Scientist: The target is an XRE-family HTH domain DNA-binding transcriptional regulator from an unclassified Butyrivibrio.

Target sequence: MKIDYVEVGKRIREFREKLDLTQEDLAFAIGTSAAYVSEMERAVKKPSLEKLYEMGEVLGVTVNDFIYPAAINDSIIAGLKSGLLKRISRYTLDEQSILLDNLDSIVNIVSTK

Starting minibinder: RRRRRIRRKMYENRDPFLAAAEAGAAEVREEARREEGGGGREEREREEREMLLIAILKNFDKYLDVIDA

Co-folded model of the target and the binder:
């Protein structure tokens, strides 16, 4: 099996855009230029394993999420859930209960028309 | 003291974030209606639900930013 770097570049862009990050935002987070990010997304350059790992940490996904065909929304949702659970865990149990009730209210409102 | 401030922010900002979530959901649904389907109805409905969940989680992350401020 060969890595499809066109697909990798597409996934980098899709994960980045779903999180509302610009190419410059991602570049700053991984210590590179916006031009380099653009070149990776367009498959002009092949990212190293280390750069894929760094981008994965920024985007909340794993290296495998760039390489293997998977539902991009599933990867984004998993990353957002993991980040949210970490933030909520810093609150007291009583505060966590309030936050989860508010989140459940939003989910219910959105899920019903 | 700090706990009361945090709890106060949680309640004071609840209704604005519910309204923002409703507005964001409406936007997602409007975009879904405008797309010409390349897949079946079930797949389009799943994509819509996934996009709605993403919008909710991003809005809730912003809600926490306000509480933490």
């Amino acid at each position: 099996m060969k890595i499809d770097y066109v697909e990798v570049g597409k996934r980098i862009r899709e994960f980045r855009e779903k999180l509302d990050l610009t190419q410059e935002d991602l570049a700053f987070a991984i210590g590179t230029s916006a031009a380099y990010v653009s070149e990776m997304e367009r498959a002009v350059k092949k990212p190293s394993l280390e750069k894929l790992y760094e981008m994965g940490e920024v985007l909340g996904v794993t290296v495998n999420d760039f390489i293997y065909p998977a539902a991009i929304n599933d990867s984004i949702i998993a990353g957002l859930k993991s980040g949210l659970l970490k933030r909520i865990s810093r609150y007291t149990l009583d505060e966590q209960s309030i936050l989860l009730d508010n989140l459940d209210s939003i989910v219910n409102i959105v899920s019903t028309k | 003291r700090r706990r009361r401030r945090i709890r106060r922010k949680m309640y004071e900002n609840r209704d604005p974030f519910l309204a923002a979530a409703e507005a964001g959901a409406a936007e997602v649904r409007e975009e879904a209606r405008r797309e010409e389907g390349g897949g079946g109805r079930e797949e389009r409905e799943r994509e819509e639900r996934e996009m709605l969940l993403i919008a909710i989680l991003k809005n809730f992350d912003k809600y926490l930013d306000v509480i933490d401020a």

Colleague: All structures and outcomes here are computed predictions, untested by experiment.

Scientist: What do Glu50Lys and Phe60Trp do in the binder's second helix?

Colleague: Glu50 hydrogen-bonds to target Asn73, while Phe60 nestles among target Leu84, Leu99, Asn102 and Leu103. The variant is predicted to bind far more weakly, so the start remains our reference. No reliable pose emerges, though tryptophan may be too bulky here.

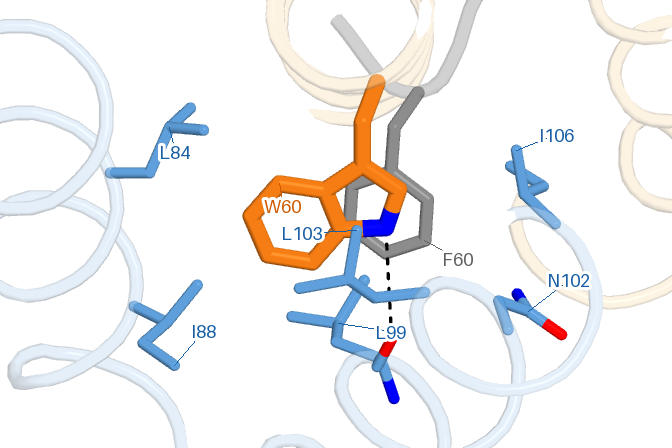
Phe60Trp, old side chain gray and new orange, with target residues including Leu84, Leu99 and Leu103 in blue. The close-ups each come from a single predicted structure, whose polar contacts are dashed; a bond that most other predictions lack is treated as absent in the text.

Scientist: What about Glu50Asp with Lys58Arg?

Colleague: Glu50 lies against target Asn73 and Ile77; Lys58 bonds to the target's Lys18 backbone and Asp20. The pair is predicted to boost binding and becomes the reference. Asp50 keeps those neighbors, while Arg58 rests against target Leu19 and hydrogen-bonds to its backbone. Arginine's longer reach may help.

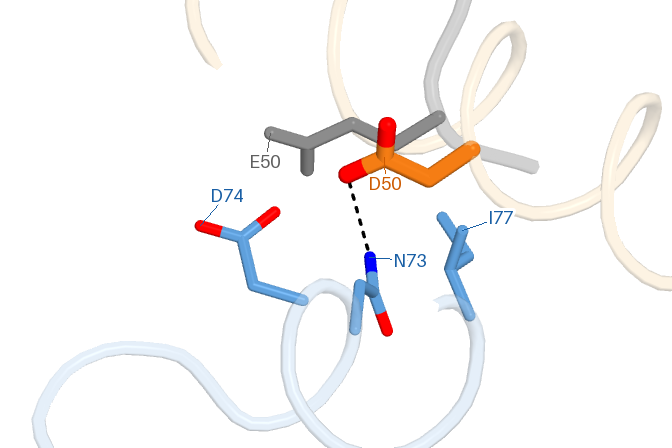
Glu50Asp beside target Asn73, Asp74 and Ile77.

Scientist: And Ile6Val with Leu18Val, in the first helix?

Colleague: These touch target Tyr91 and Ile106, respectively. Predicted binding is essentially unchanged, and the reference stays. Both valines keep those contacts, suggesting smaller hydrophobic side chains suffice.

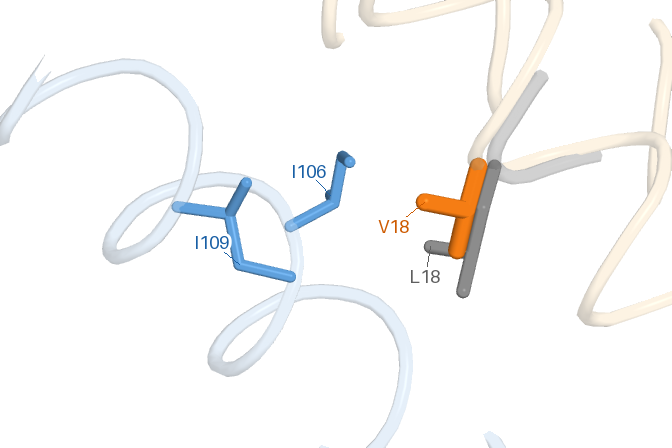
Leu18Val near target Ile106 and Ile109.

Scientist: How about Phe17Met, Glu22Lys, Met51Arg and Leu53Glu?

Colleague: In order, the old residues meet target Ile106, Ile109 (only just), Lys18 and Ile77. This variant outperforms in silico and becomes the reference. Flexible Met17 adds target Asn102, Lys22 settles against target Ile109, and Glu53 gains a salt bridge to target Lys81. Together these may outweigh placing Arg51 near the target's similarly positive Lys18.

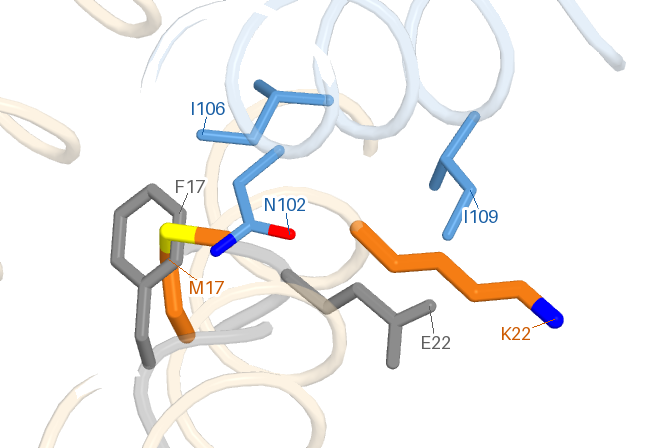
Phe17Met and Glu22Lys with target Asn102, Ile106 and Ile109.

Scientist: What happens with Ile6Lys and Gly39Tyr?

Colleague: Ile6 touches target Tyr91; Gly39, in the binder's loop, has no lasting partner. The predicted loss is large. Lys6 still meets that tyrosine and Tyr39 stays free, but the first helix loses contacts elsewhere. Perhaps position 6 disfavors charge, or the loop needs glycine's flexibility.

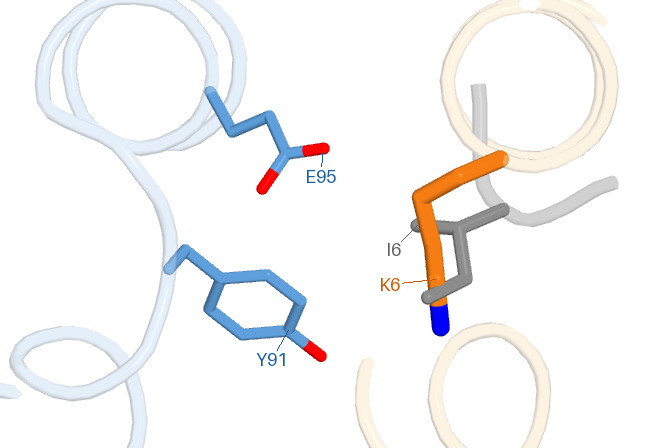
Ile6Lys beside target Tyr91 and Glu95.

Scientist: And Ala21Ile, Leu57Val, Phe60Leu and Leu64Ile?

Colleague: Ala21 touches target Ile106, and the others cover a largely hydrophobic surface including target Leu80, Leu84 and Leu99. The swaps are predicted to diminish binding sharply. Leu60 loses target Ile88, Leu99, Asn102 and Leu103, and Ile64 also loses Leu99. Smaller or differently branched side chains probably fill this surface poorly.

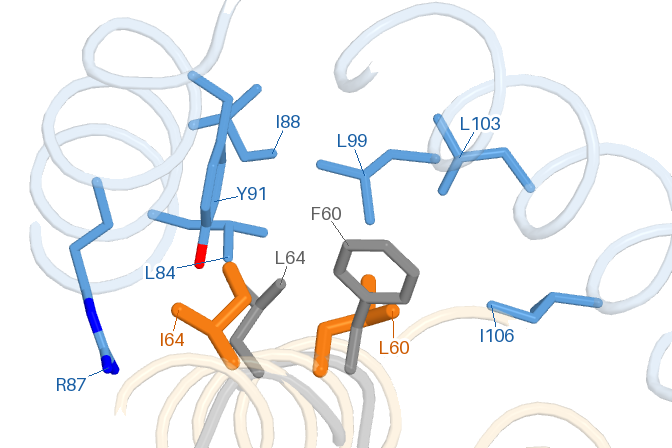
Phe60Leu and Leu64Ile among target Leu84, Arg87, Tyr91 and Leu99.

Scientist: Suppose Met17Phe, Lys22Glu, Asp50Glu and Arg58Lys restore some starting residues?

Colleague: The current residues touch target Ile106, Ile109, Asn73 and Leu19, respectively. The variant underperforms badly in silico. Phe17 holds no stable contact, and Lys58 shifts back to the target's Lys18 backbone. At least some of the earlier swaps seem to matter, though none is isolated.

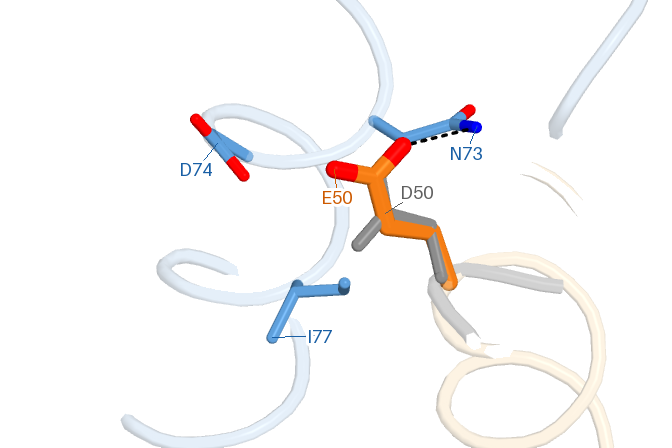
Asp50Glu with target Asn73, Asp74 and Ile77.

Scientist: What of Ile6Phe, Met17Tyr, Asp50Glu and Leu64Phe?

Colleague: Ile6 and Leu64 both touch target Tyr91, Met17 meets target Ile106, and Asp50 bonds to target Asn73. Predicted binding is far weaker. The binder cannot be placed with confidence, so crowding by the new rings is only a guess.

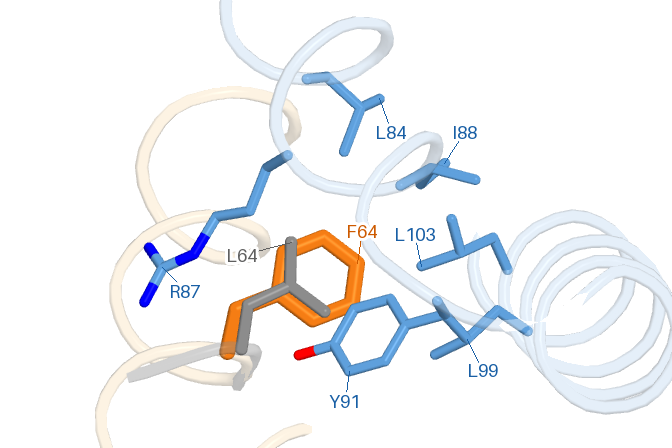
Leu64Phe amid target Arg87, Tyr91 and Leu99.

Scientist: How do Gly39Tyr and Tyr63Phe fare?

Colleague: Gly39 is unengaged, while Tyr63, on the second helix, hydrogen-bonds to target Asn102. This is a predicted loss. Tyr39 reaches target Gly60 and Val61, and Phe63 touches target Leu99 and Asn102, but that may not repay the missing hydroxyl's bond.

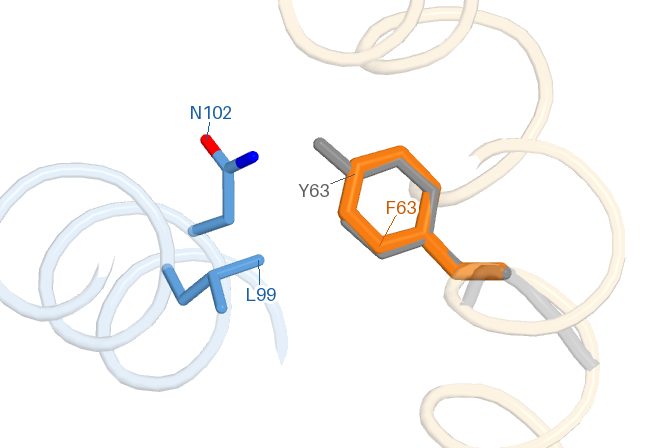
Tyr63Phe near target Leu99 and Asn102, with the old binder overlaid on the new pose.

Scientist: And Arg51Trp with Ile67Val?

Colleague: Arg51 sits near target Lys18, and Ile67, near the binder's end, leans on target Tyr91. The pair is predicted to bind much more weakly. It removes a possible charge repulsion, but gives no dependable pose to explain the result.

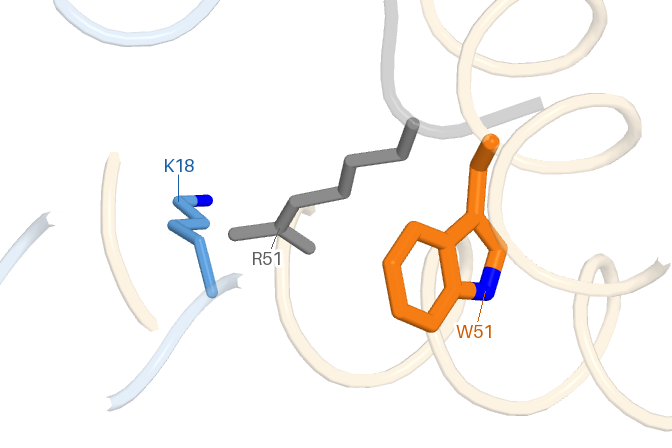
Arg51Trp near target Lys18, with the variant overlaid on the earlier design's pose.

Scientist: What about Ala25Asp, Asp50Thr, Arg51Trp and Tyr63Ser?

Colleague: Their target neighbors are Val110, Asn73, Lys18 and Asn102, respectively. A large predicted loss follows, with the binder's placement uncertain. A charge against hydrophobic valine could be costly, and serine may be too short to replace tyrosine's bond.

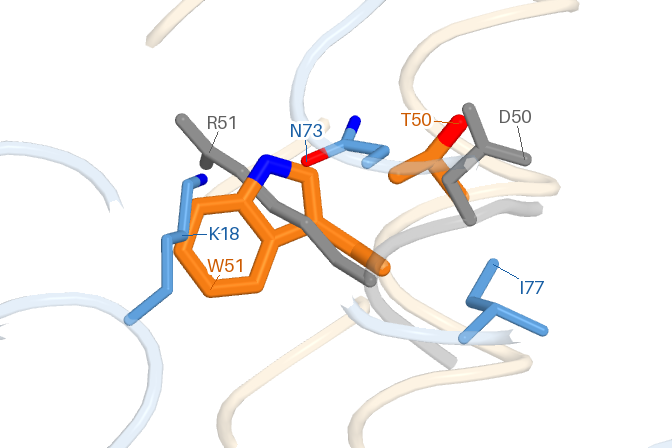
Asp50Thr and Arg51Trp by target Lys18, Asn73 and Ile77, overlaid on the earlier design's pose.

Scientist: And Arg3His, Gly40Ser, Asn59His and Asp61Leu?

Colleague: Arg3 and Asp61 form salt bridges with target Glu95 and Arg87, respectively. Asn59 grazes target Ile106, and the binder's loop residue Gly40 is free. This variant is predicted to bind more tightly and becomes the reference. The histidines and serine contact little or nothing, but Leu61 covers target Leu80 and Leu84, and binder Arg46 pairs with target Asp74. Those additions plausibly outweigh the lost bridges.

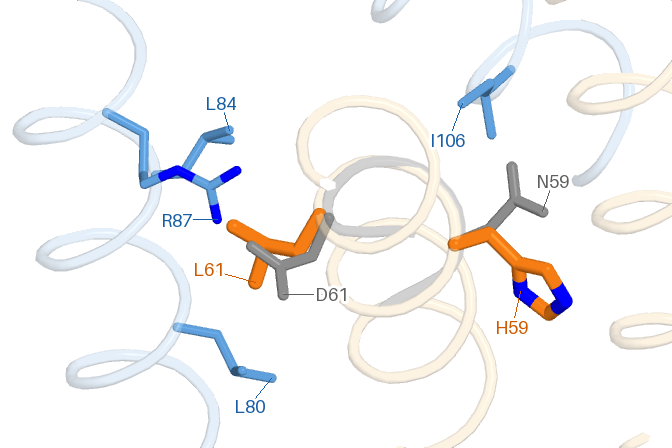
Asp61Leu and Asn59His with target Leu80, Leu84, Arg87 and Ile106.

Scientist: What comes of Lys22Arg, Asp50Ser, Leu61Asn and Ile67Val?

Colleague: The old residues touch target Ile109, Asn73, the Leu80–Leu84 patch and Tyr91, respectively. The variant underperforms in silico. Ser50 loses the hydrogen bond to target Asn73, and Asn61 leaves the leucines to bond with target Arg87. Either change could be responsible.

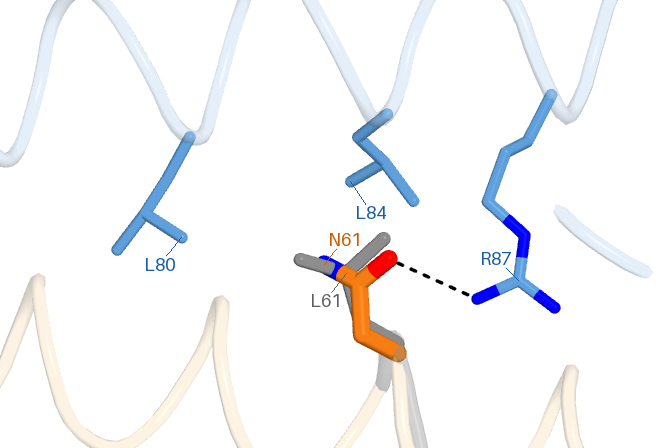
Leu61Asn beside target Leu80, Leu84 and Arg87.

Scientist: How about Asp50Glu, Glu53Leu, Arg58Lys and Leu61Asp?

Colleague: The first three residues bond to target Asn73, Lys81 and Asp20, respectively, while Leu61 covers the leucine patch. Predicted binding falls steeply. Asp61 regains its bridge to target Arg87 but abandons the patch, and the bridges to target Lys81, Asp20 and Asp74 disappear, probably a poor trade.

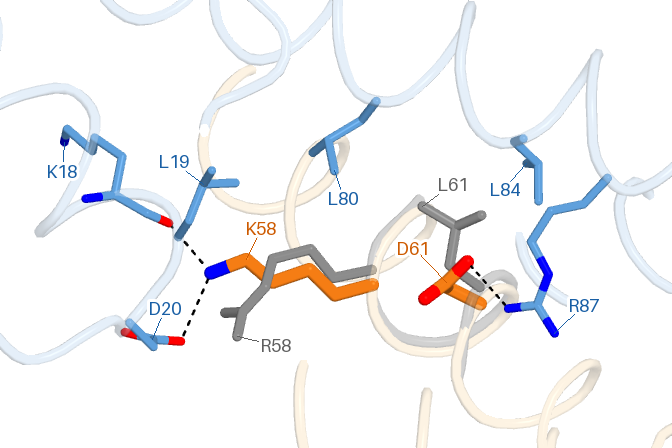
Arg58Lys and Leu61Asp with target Lys18, Asp20, Leu80 and Arg87.

Scientist: And Arg58Tyr, Phe60Trp, Asp65Thr and Ile67Phe?

Colleague: Arg58 and Asp65 pair with target Asp20 and Arg87; Phe60 sits among target leucines and Ile67 against target Tyr91. These swaps are predicted to diminish binding greatly. Without a trustworthy pose, lost charges and excess bulk remain only possible causes.

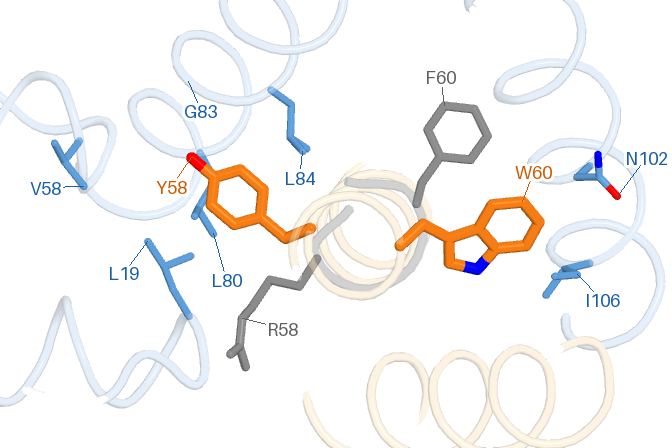
Arg58Tyr and Phe60Trp near target Leu19, Leu80, Leu84 and Asn102.

Scientist: What do Gly39Tyr and Tyr63Phe do on this reference?

Colleague: Again Gly39 is free and Tyr63 bonds to target Asn102. This time the predicted loss is large. Phe63 keeps contact without the bond, and Tyr39 now finds no steady partner, which might explain the bigger drop.

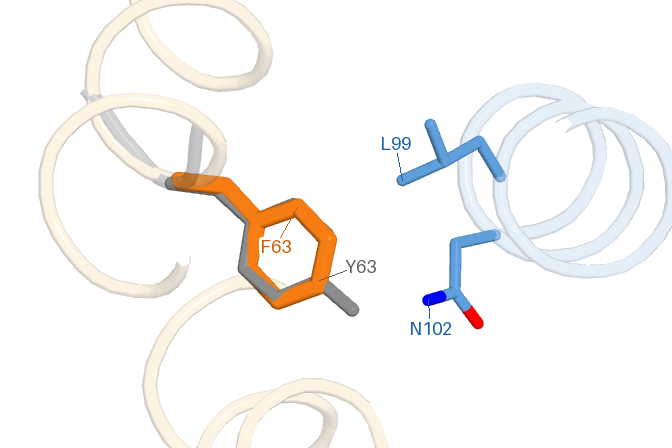
Tyr63Phe beside target Leu99 and Asn102.

Scientist: Which design comes out best?

Colleague: The one carrying Arg3His, Phe17Met, Glu22Lys, Gly40Ser, Glu50Asp, Met51Arg, Leu53Glu, Lys58Arg, Asn59His and Asp61Leu. It is predicted to bind far more tightly than the start.

Final sequence: RRHRRIRRKMYENRDPMLAAAKAGAAEVREEARREEGGGSREEREREERDRLEIAILRHFLKYLDVIDA

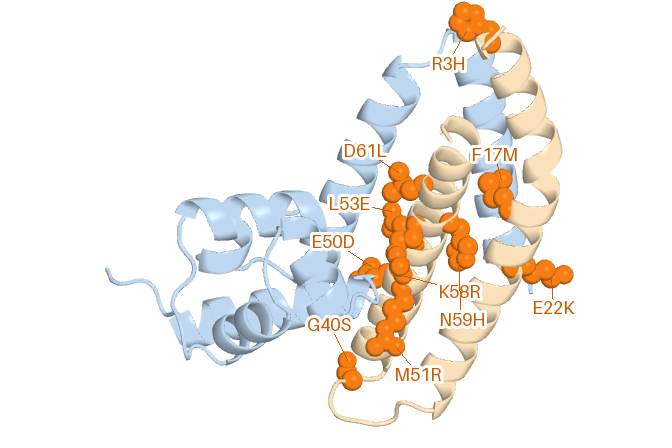
The final complex, target pale blue and binder pale orange, with side chains changed from the start as orange spheres.

Scientist: So what does this target want from a binder?

Colleague: The predictions favor a closely fitted hydrophobic core: binder Leu57, Phe60, Leu61 and Leu64 against the target's leucines, Met10 and Ile67 against target Tyr91, and Met17 and Ala21 against target Ile106. Around it they favor hydrogen bonds from binder Asp50 and Tyr63 to target Asn73 and Asn102, and complementary charges: Glu53 facing target Lys81, Arg58 facing target Asp20, and Asp65 and Asp68 facing target Arg87.

Valine appears tolerated at binder positions 6 and 18. The predictions disfavor resizing Phe60, making position 61 polar, replacing Tyr63, or putting tyrosine at 39 or tryptophan at 51. Because the swaps always come in groups, each single-position preference remains an inference.